User: The target is a helix-turn-helix transcriptional regulator from Agathobaculum, possibly just one domain of it.

Target sequence: MYGSKYKIIYPALEAWMRANRVSISRLAEMSGVSETTMQNYAYGRHDPRLSLCRRLVELTGIPFEELFNEK

Starting nanobody, numbered sequentially along the chain: DVQLQESGGGLVQAGGSLRLSCAASGSISSLYAMGWWRQAPGKEREFVARILLGIGTYLADSVKGRFTISIDSAENTLALQMNRLKPEDTAVYYCFAFNSRSYWGQGTQVTVSS

Folding the sequences together gives this model.
């Protein structure tokens, strides 16, 4: 069985994406960053810049503390 | 290069209805989302509702079933229909637009009396 080696580390973001049927590629487009950049943030390889954090909070409507909670 | 103008706020008794409007102008064809946030006295600004253009709508749990968000594309006007209003809905309501950058209106006051 072949599966993904990567896991989105922000549960609230992942749930929001699933509920709205928004892919990482689409989220990147909407946020004004490359798909690779968004993958790096979502998978926890890089910390997002404050400007991206603000954009994601405003786009999703999820408070910063909840949106970027890794648990 | 996106301008937002809210209207429709006012004073209403609990259980009543109001309809907020937001006229958008400028470079609006590039928007990914439009919506509403609100701020009550002494509280942080909180999300109310948004439309992801071409995808769908989302409302905060506190307003689901009472509020409806819509866009009139012919007039480039975002609307928020607010029914069964409660005193806790009292706030300044801000129109919001997003295209990788955020745009905010000046706000319109909604006051719900008991």
């Amino acid at each position: 069985m072949y599966g993904s080696k990567y896991k989105i580390i922000y549960p609230a973001l992942e749930a929001w994406m699933r509920a709205n049927r928004v892919s990482i590629s689409r989220l990147a487009e909407m946020s004004g960053v490359s798909e690779t950049t968004m993958q790096n943030y979502a998978y926890g390889r890089h910390d997002p810049r404050l400007s991206l954090c603000r954009r994601l909070v405003e786009l999703t409507g999820i408070p910063f503390e909840e949106l970027f909670n890794e648990k | 290069d996106v301008q937002l103008q809210e209207s429709g706020g006012g004073l209403v008794q609990a259980g009543g209805s109001l309809r907020l409007s937001c006229a958008a102008s400028g470079s609006i064809s590039s928007l990914y989302a439009m919506g509403w946030w609100r701020q009550a006295p002494g509280k942080e600004r909180e999300f109310v509702a948004r439309i992801l253009l071409g995808i769908g709508t989302y409302l905060a749990d506190s307003v689901k079933g009472r509020f409806t968000i819509s866009i009139d594309s012919a007039e480039n006007t975002l609307a928020l229909q607010m029914n069964r209003l409660k005193p806790e809905d009292t706030a300044v309501y801000y129109c919001f637009a997003f295209n990788s950058r955020s745009y905010w209106g000046q706000g319109t006051q909604v006051t719900v009396s008991s």

Advisor: All the structures here are predictions, and each verdict on binding comes from scoring their interfaces rather than from measurement.

User: What does R50E+L52I do in the nanobody's CDR2? Arg50 hydrogen-bonds to the target's Asn20 and Leu59 backbone, while Leu52 rests on target Trp16 and Asn20.

Advisor: This mutant is predicted to impair binding, so the starting design remains the parent. No reliable pose emerges. Glutamate cannot donate arginine's hydrogen bonds, which may matter, but the two swaps cannot be judged separately.

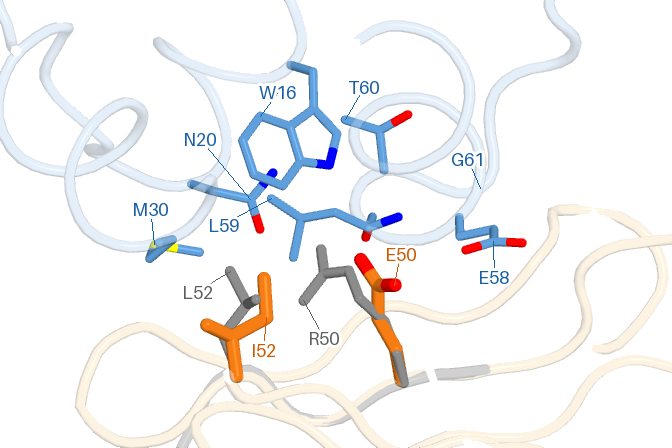
R50E+L52I laid onto the parent's pose near target Trp16, Asn20 and Leu59, with old side chains gray, new ones orange and target residues blue. The close-ups each come from a single predicted structure, whose polar contacts are dashed; the discussion ignores those that don't recur across predictions.

User: What about Y32F+Y58T+F98M? Tyr32 in CDR1 lies against target Glu29 and Met30, Tyr58 in CDR2 has no consistent contact, and Phe98 in CDR3 meets target Arg55 and Leu59.

Advisor: The mutant is superior by the score and becomes the parent. Phe32 keeps Met30, Thr58 grazes target Asn20, and Met98 adds target Glu58 to the old contacts. New hydrogen bonds join Arg50 to the target's Thr60 backbone, and the binder's Asn99 backbone and Ser102 to Arg55. Flexible methionine may help CDR3 settle, though no single swap can take the credit.

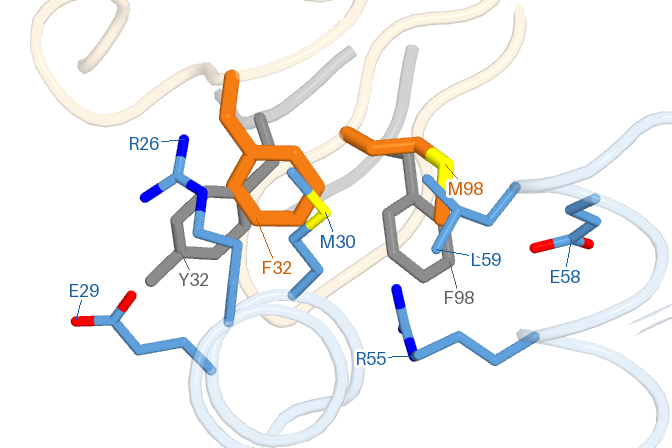
Y32F and F98M with target Glu29, Met30, Arg55, Glu58 and Leu59.

User: And S100G? In this parent, Ser100 of CDR3 only brushes target Arg55.

Advisor: It is predicted to improve binding and is carried forward. The Gly100 backbone hydrogen-bonds to Arg55 and to the backbone of target Met30. Binder Phe32 gains target Arg26 and Glu29, although Asn99 and Ser102 lose their bonds to Arg55. Without a side chain, the loop can probably bend closer to the target.

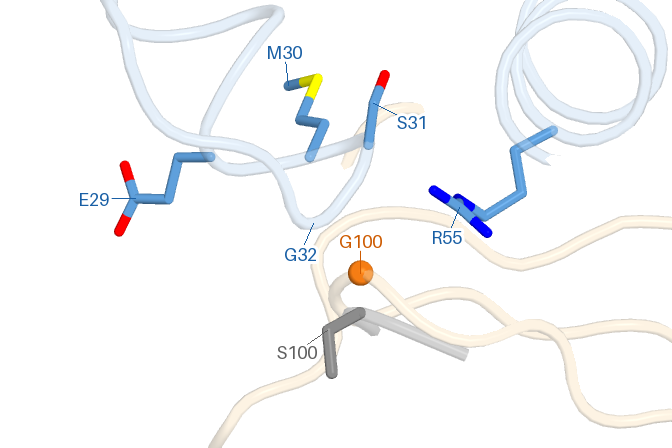
S100G with target Met30, Ser31 and Arg55.

User: How does T58K+M98L+G100S fare? Thr58 grazes target Asn20, Met98 sits on target Arg55 and Leu59, and Gly100 makes those backbone bonds.

Advisor: It is predicted to be severely damaging and is dropped. The model cannot place it with confidence. Restoring serine presumably undoes the glycine's benefit, but an earlier parent carried serine, so the other swaps probably contribute.

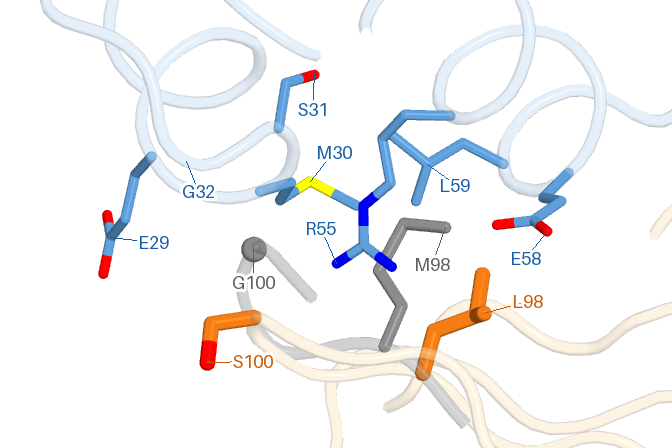
M98L and G100S with target Met30, Arg55 and Leu59.

User: What happens with F32V+L52F? Phe32 covers target Arg26, Glu29 and Met30, and Leu52 touches target Trp16 and Asn20.

Advisor: This pair is far inferior by the score, and the parent stands. There is no dependable pose to inspect. Valine may be too short to span the ring's patch, or phenylalanine too bulky beside Trp16, or both.

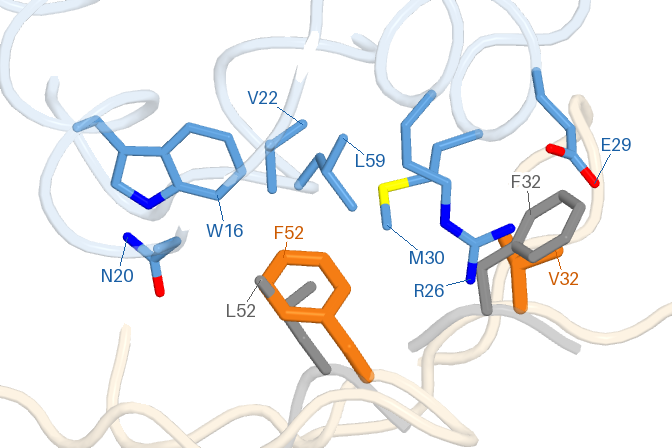
F32V+L52F with target Trp16, Asn20, Arg26, Glu29 and Met30.

User: And F32Y, at that ring lying over target Arg26, Glu29 and Met30?

Advisor: Tyrosine is predicted to be tolerated, with essentially no change, so the parent keeps Phe32. Tyr32 touches the same residues. The ring seems to do the work, with the hydroxyl making little difference.

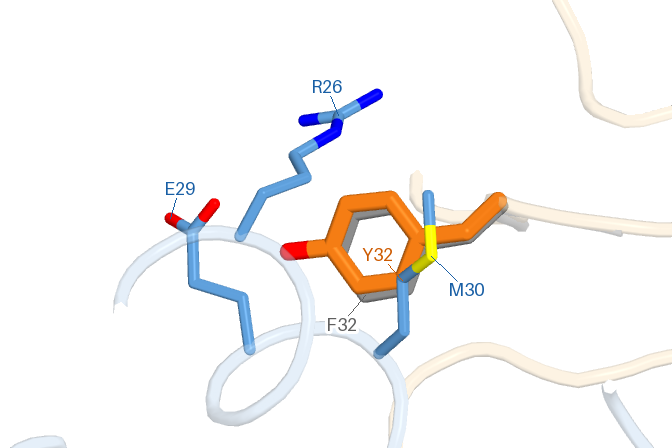
F32Y with target Arg26, Glu29 and Met30.

User: What of F32N+R50H+M98V? Phe32 has that same patch, and Met98 meets target Arg55 and Leu59. Arg50 now leans on target Trp16 and bonds to the target's backbone at Leu59 and Thr60.

Advisor: Together they are predicted to impair binding greatly, and none is kept. No trustworthy complex results. All the new side chains are shorter, so lost packing is plausible, but the blame cannot be assigned.

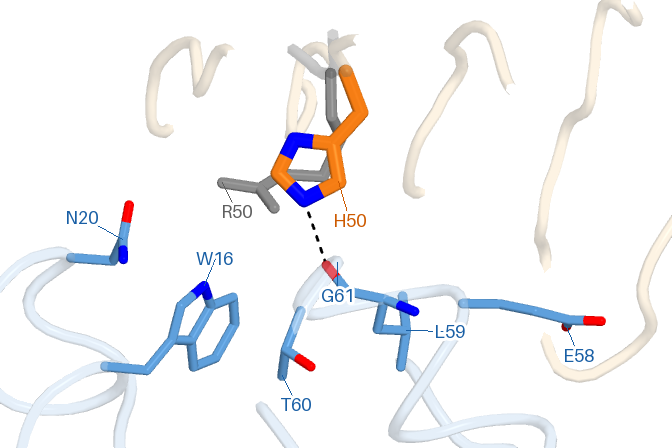
R50H with target Trp16, Leu59 and Thr60.

User: What does G56N do? Gly56 in CDR2 makes no lasting contact with the target.

Advisor: The swap is predicted to be advantageous, and this mutant takes over as parent. Asn56 hydrogen-bonds to target Asn20. Amides can both donate and accept hydrogen bonds, so the two make natural partners, which likely explains the gain.

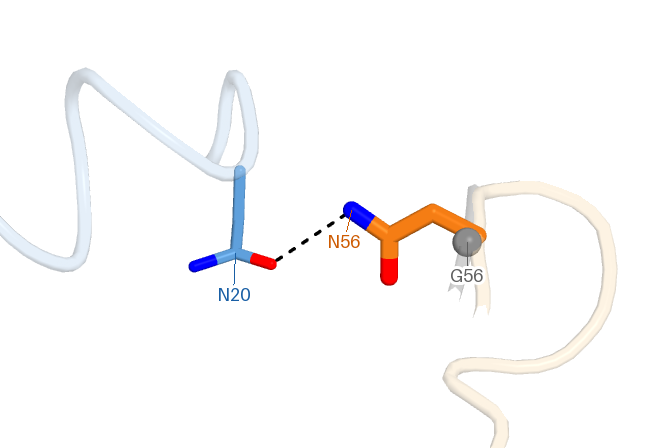
G56N with target Asn20.

User: And N56A, where Asn56 bonds to target Asn20?

Advisor: Alanine is far inferior by the score, so Asn56 stays. No convincing pose is found. A methyl group cannot make the bond, yet glycine lacked it too and still docked. Perhaps the loop also needs a backbone shape that glycine and asparagine adopt more easily than alanine.

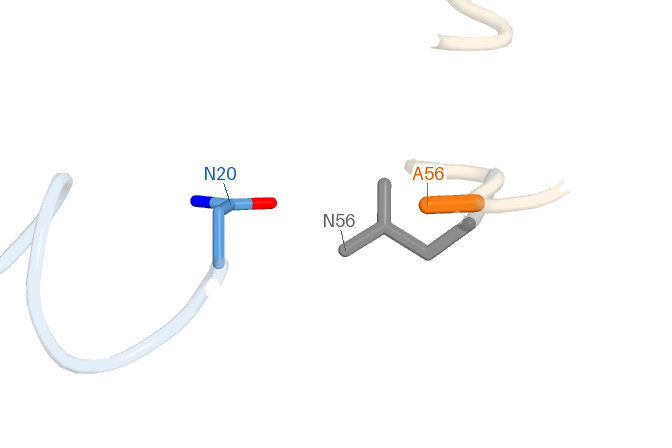
N56A laid onto the parent's pose beside target Asn20.

User: How about R50I? Arg50 rests on target Trp16 and Leu59 and bonds to the backbone of target Leu59 and Thr60.

Advisor: It is predicted to be highly damaging and is set aside. The binder has no well-defined placement. Isoleucine offers a nonpolar surface but no hydrogen-bond donor, suggesting that this stretch of target backbone needs a polar partner.

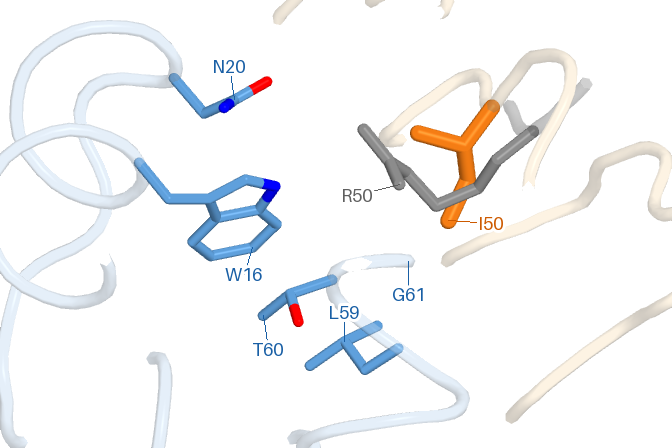
R50I with target Trp16, Leu59 and Thr60.

User: What comes of I55V+S102R? Ile55 in CDR2 lightly touches target Asn20, Arg26 and Met30, and Ser102 in CDR3 hydrogen-bonds to target Glu58.

Advisor: The score ranks this mutant far inferior, leaving the parent unchanged. Its pose is too uncertain to read. Arginine could in principle pair with Glu58, but it may be too long here or be repelled by target Arg55. Trimming Ile55 could also contribute.

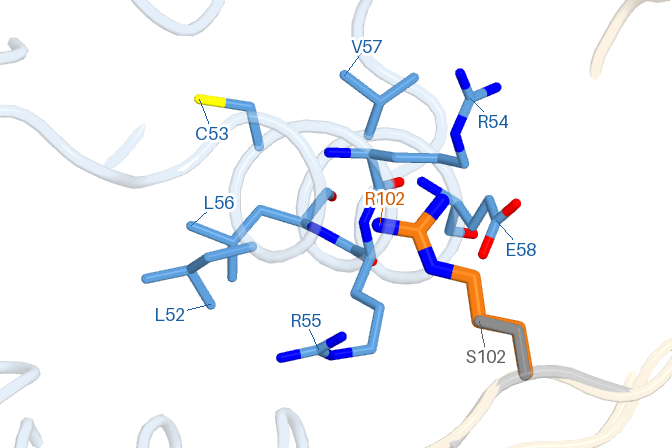
S102R laid onto the parent's pose near target Arg54, Arg55 and Glu58.

User: And R50N+F96L? Arg50 still contacts target Trp16, Leu59 and Thr60, while Phe96 in CDR3 lies against target Glu58.

Advisor: The pair is predicted to improve binding and makes the new parent. Asn50 retains only the hydrogen bond to the Leu59 backbone. Leu96 stays against Glu58, which binder Met98 now touches too. A compact donor apparently suffices at position 50, and smaller side chains may allow a closer fit, but either swap could supply the gain.

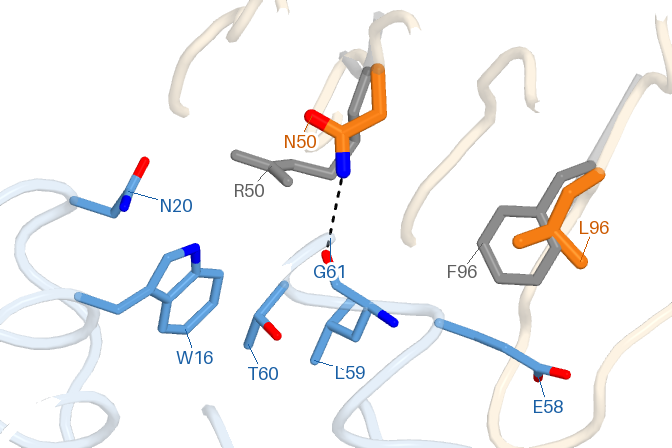
R50N+F96L with target Glu58, Leu59 and Thr60.

User: What about F32D+M98K+G100Y? Phe32 covers target Arg26, Glu29 and Met30. Met98 contacts target Arg55, Glu58 and Leu59, and the Gly100 backbone bonds to Met30 and Arg55.

Advisor: Binding is predicted to be badly impaired, so the parent is retained. No credible pose appears. Aspartate could repel Glu29, lysine could repel Arg55, and tyrosine could crowd the loop, though this mutant cannot tell those possibilities apart.

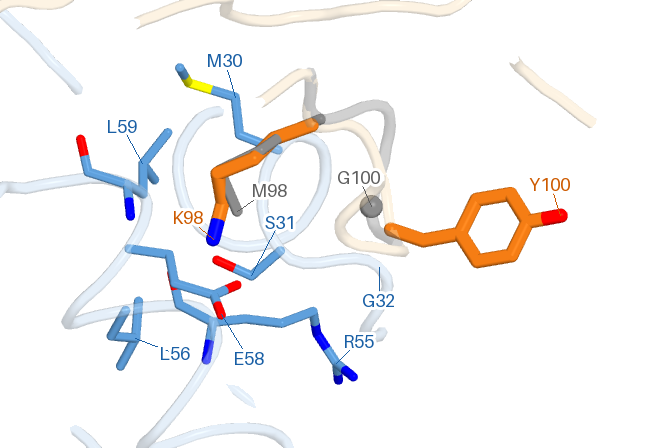
M98K and G100Y laid onto the parent's pose near target Met30, Arg55 and Leu59.

User: How does L52H do? Leu52 nestles against target Trp16, Asn20 and Met30.

Advisor: It is predicted to be very damaging, and Leu52 stays. His52 keeps Trp16 and Met30, loses Asn20, and reaches target Leu59, even bonding to its backbone. These contacts do not explain so large a drop. One possibility is that a polar ring is costly to bury among mostly nonpolar neighbours.

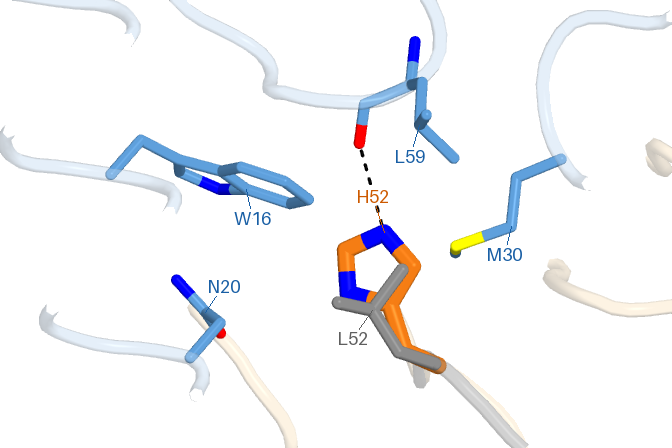
L52H with target Trp16, Asn20, Met30 and Leu59.

User: And F32R, replacing the ring on target Arg26, Glu29 and Met30?

Advisor: By the score it is greatly inferior, so Phe32 remains. The binder shifts its pose, and Arg32 ends up just skimming target Glu58 and Gly61. The original patch seems to favor an aromatic ring over a flexible, charged chain, despite the acidic Glu29.

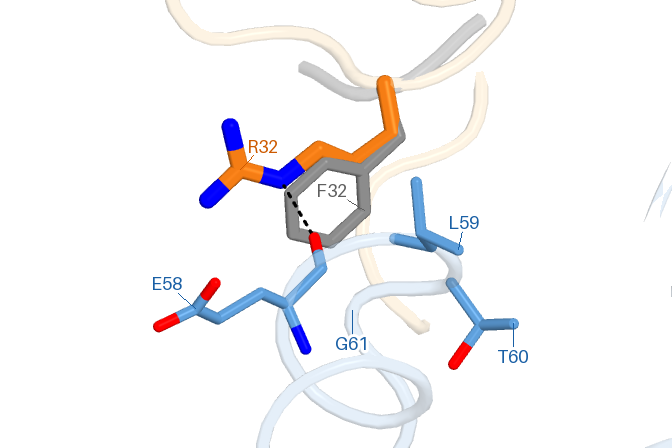
F32R, with the old binder laid onto the new pose, near target Glu58 and Gly61.

User: What does M98I+R101N do in CDR3? Met98 sits on target Arg55, Glu58 and Leu59, and Arg101 only brushes Arg55.

Advisor: This mutant is predicted to be advantageous and becomes the parent. Ile98 and Asn101 keep their predecessors' contacts, while binder Ile55 now rests on target Val22. The local contacts do not account for the gain. A stiffer side chain at 98 or less positive charge near Arg55 might help, but neither swap is tested alone.

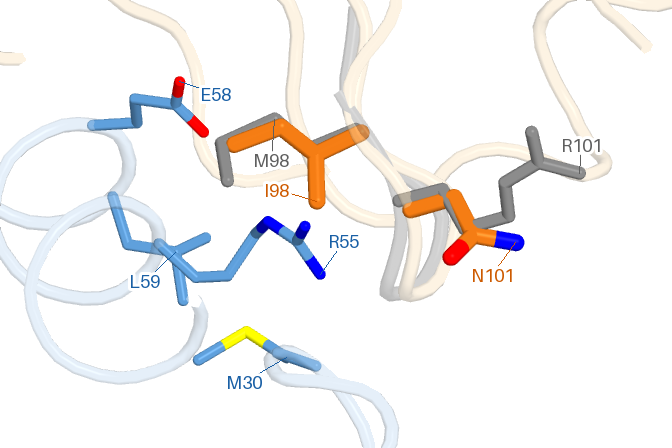
M98I+R101N with target Arg55, Glu58 and Leu59.

User: Which design comes out best overall?

Advisor: That latest parent, which is far superior to the start by the score and has a confidently predicted interface. Relative to the start, it carries Y32F+R50N+G56N+Y58T+F96L+F98I+S100G+R101N.

Final sequence: DVQLQESGGGLVQAGGSLRLSCAASGSISSLFAMGWWRQAPGKEREFVANILLGINTTLADSVKGRFTISIDSAENTLALQMNRLKPEDTAVYYCLAINGNSYWGQGTQVTVSS

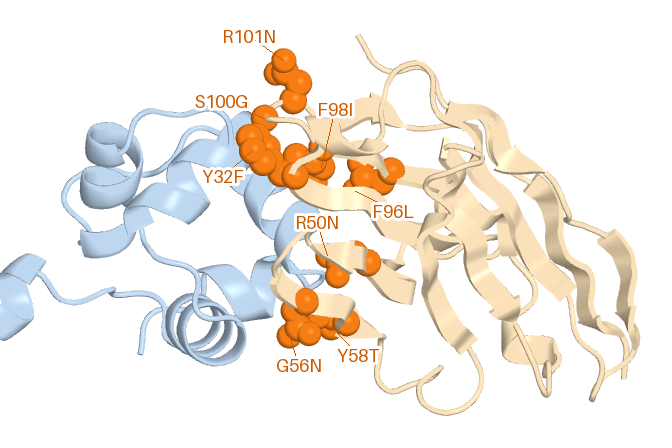
The final complex, with the target pale blue, the binder pale orange and side chains that differ from the start as orange spheres.

User: So what does this target want from a binder?

Advisor: The predictions favor mostly uncharged packing, backed by a few well-placed hydrogen bonds. Over target Glu29 and Met30, binder position 32 suits an aromatic ring, either phenylalanine or tyrosine. In CDR2, Leu52 supplies a nonpolar surface for target Trp16, and Ile55 lies on target Asn20 and Val22. Position 50 suits a donor for the target's Leu59 backbone, such as asparagine or arginine, and position 56 suits asparagine to pair with Asn20.

Along the target's Arg55 to Leu59 helix, the favored CDR3 has nonpolar Leu96 and Ile98, glycine at 100 for a backbone bond to Arg55, and small, polar Ser102 bonding to target Glu58. The binder's framework residues Trp37, Phe47 and Trp104 together cover target Val57, Glu58 and Gly61 in both the starting and final designs, though no swap tests them.

The clearest things to avoid, each predicted to be very damaging alone, are arginine at binder position 32, isoleucine at 50, histidine at 52 and alanine at 56. Small side chains at 32, charge at 98 and bulk at 100 or 102 also look unfavorable, but that evidence comes only from combined swaps.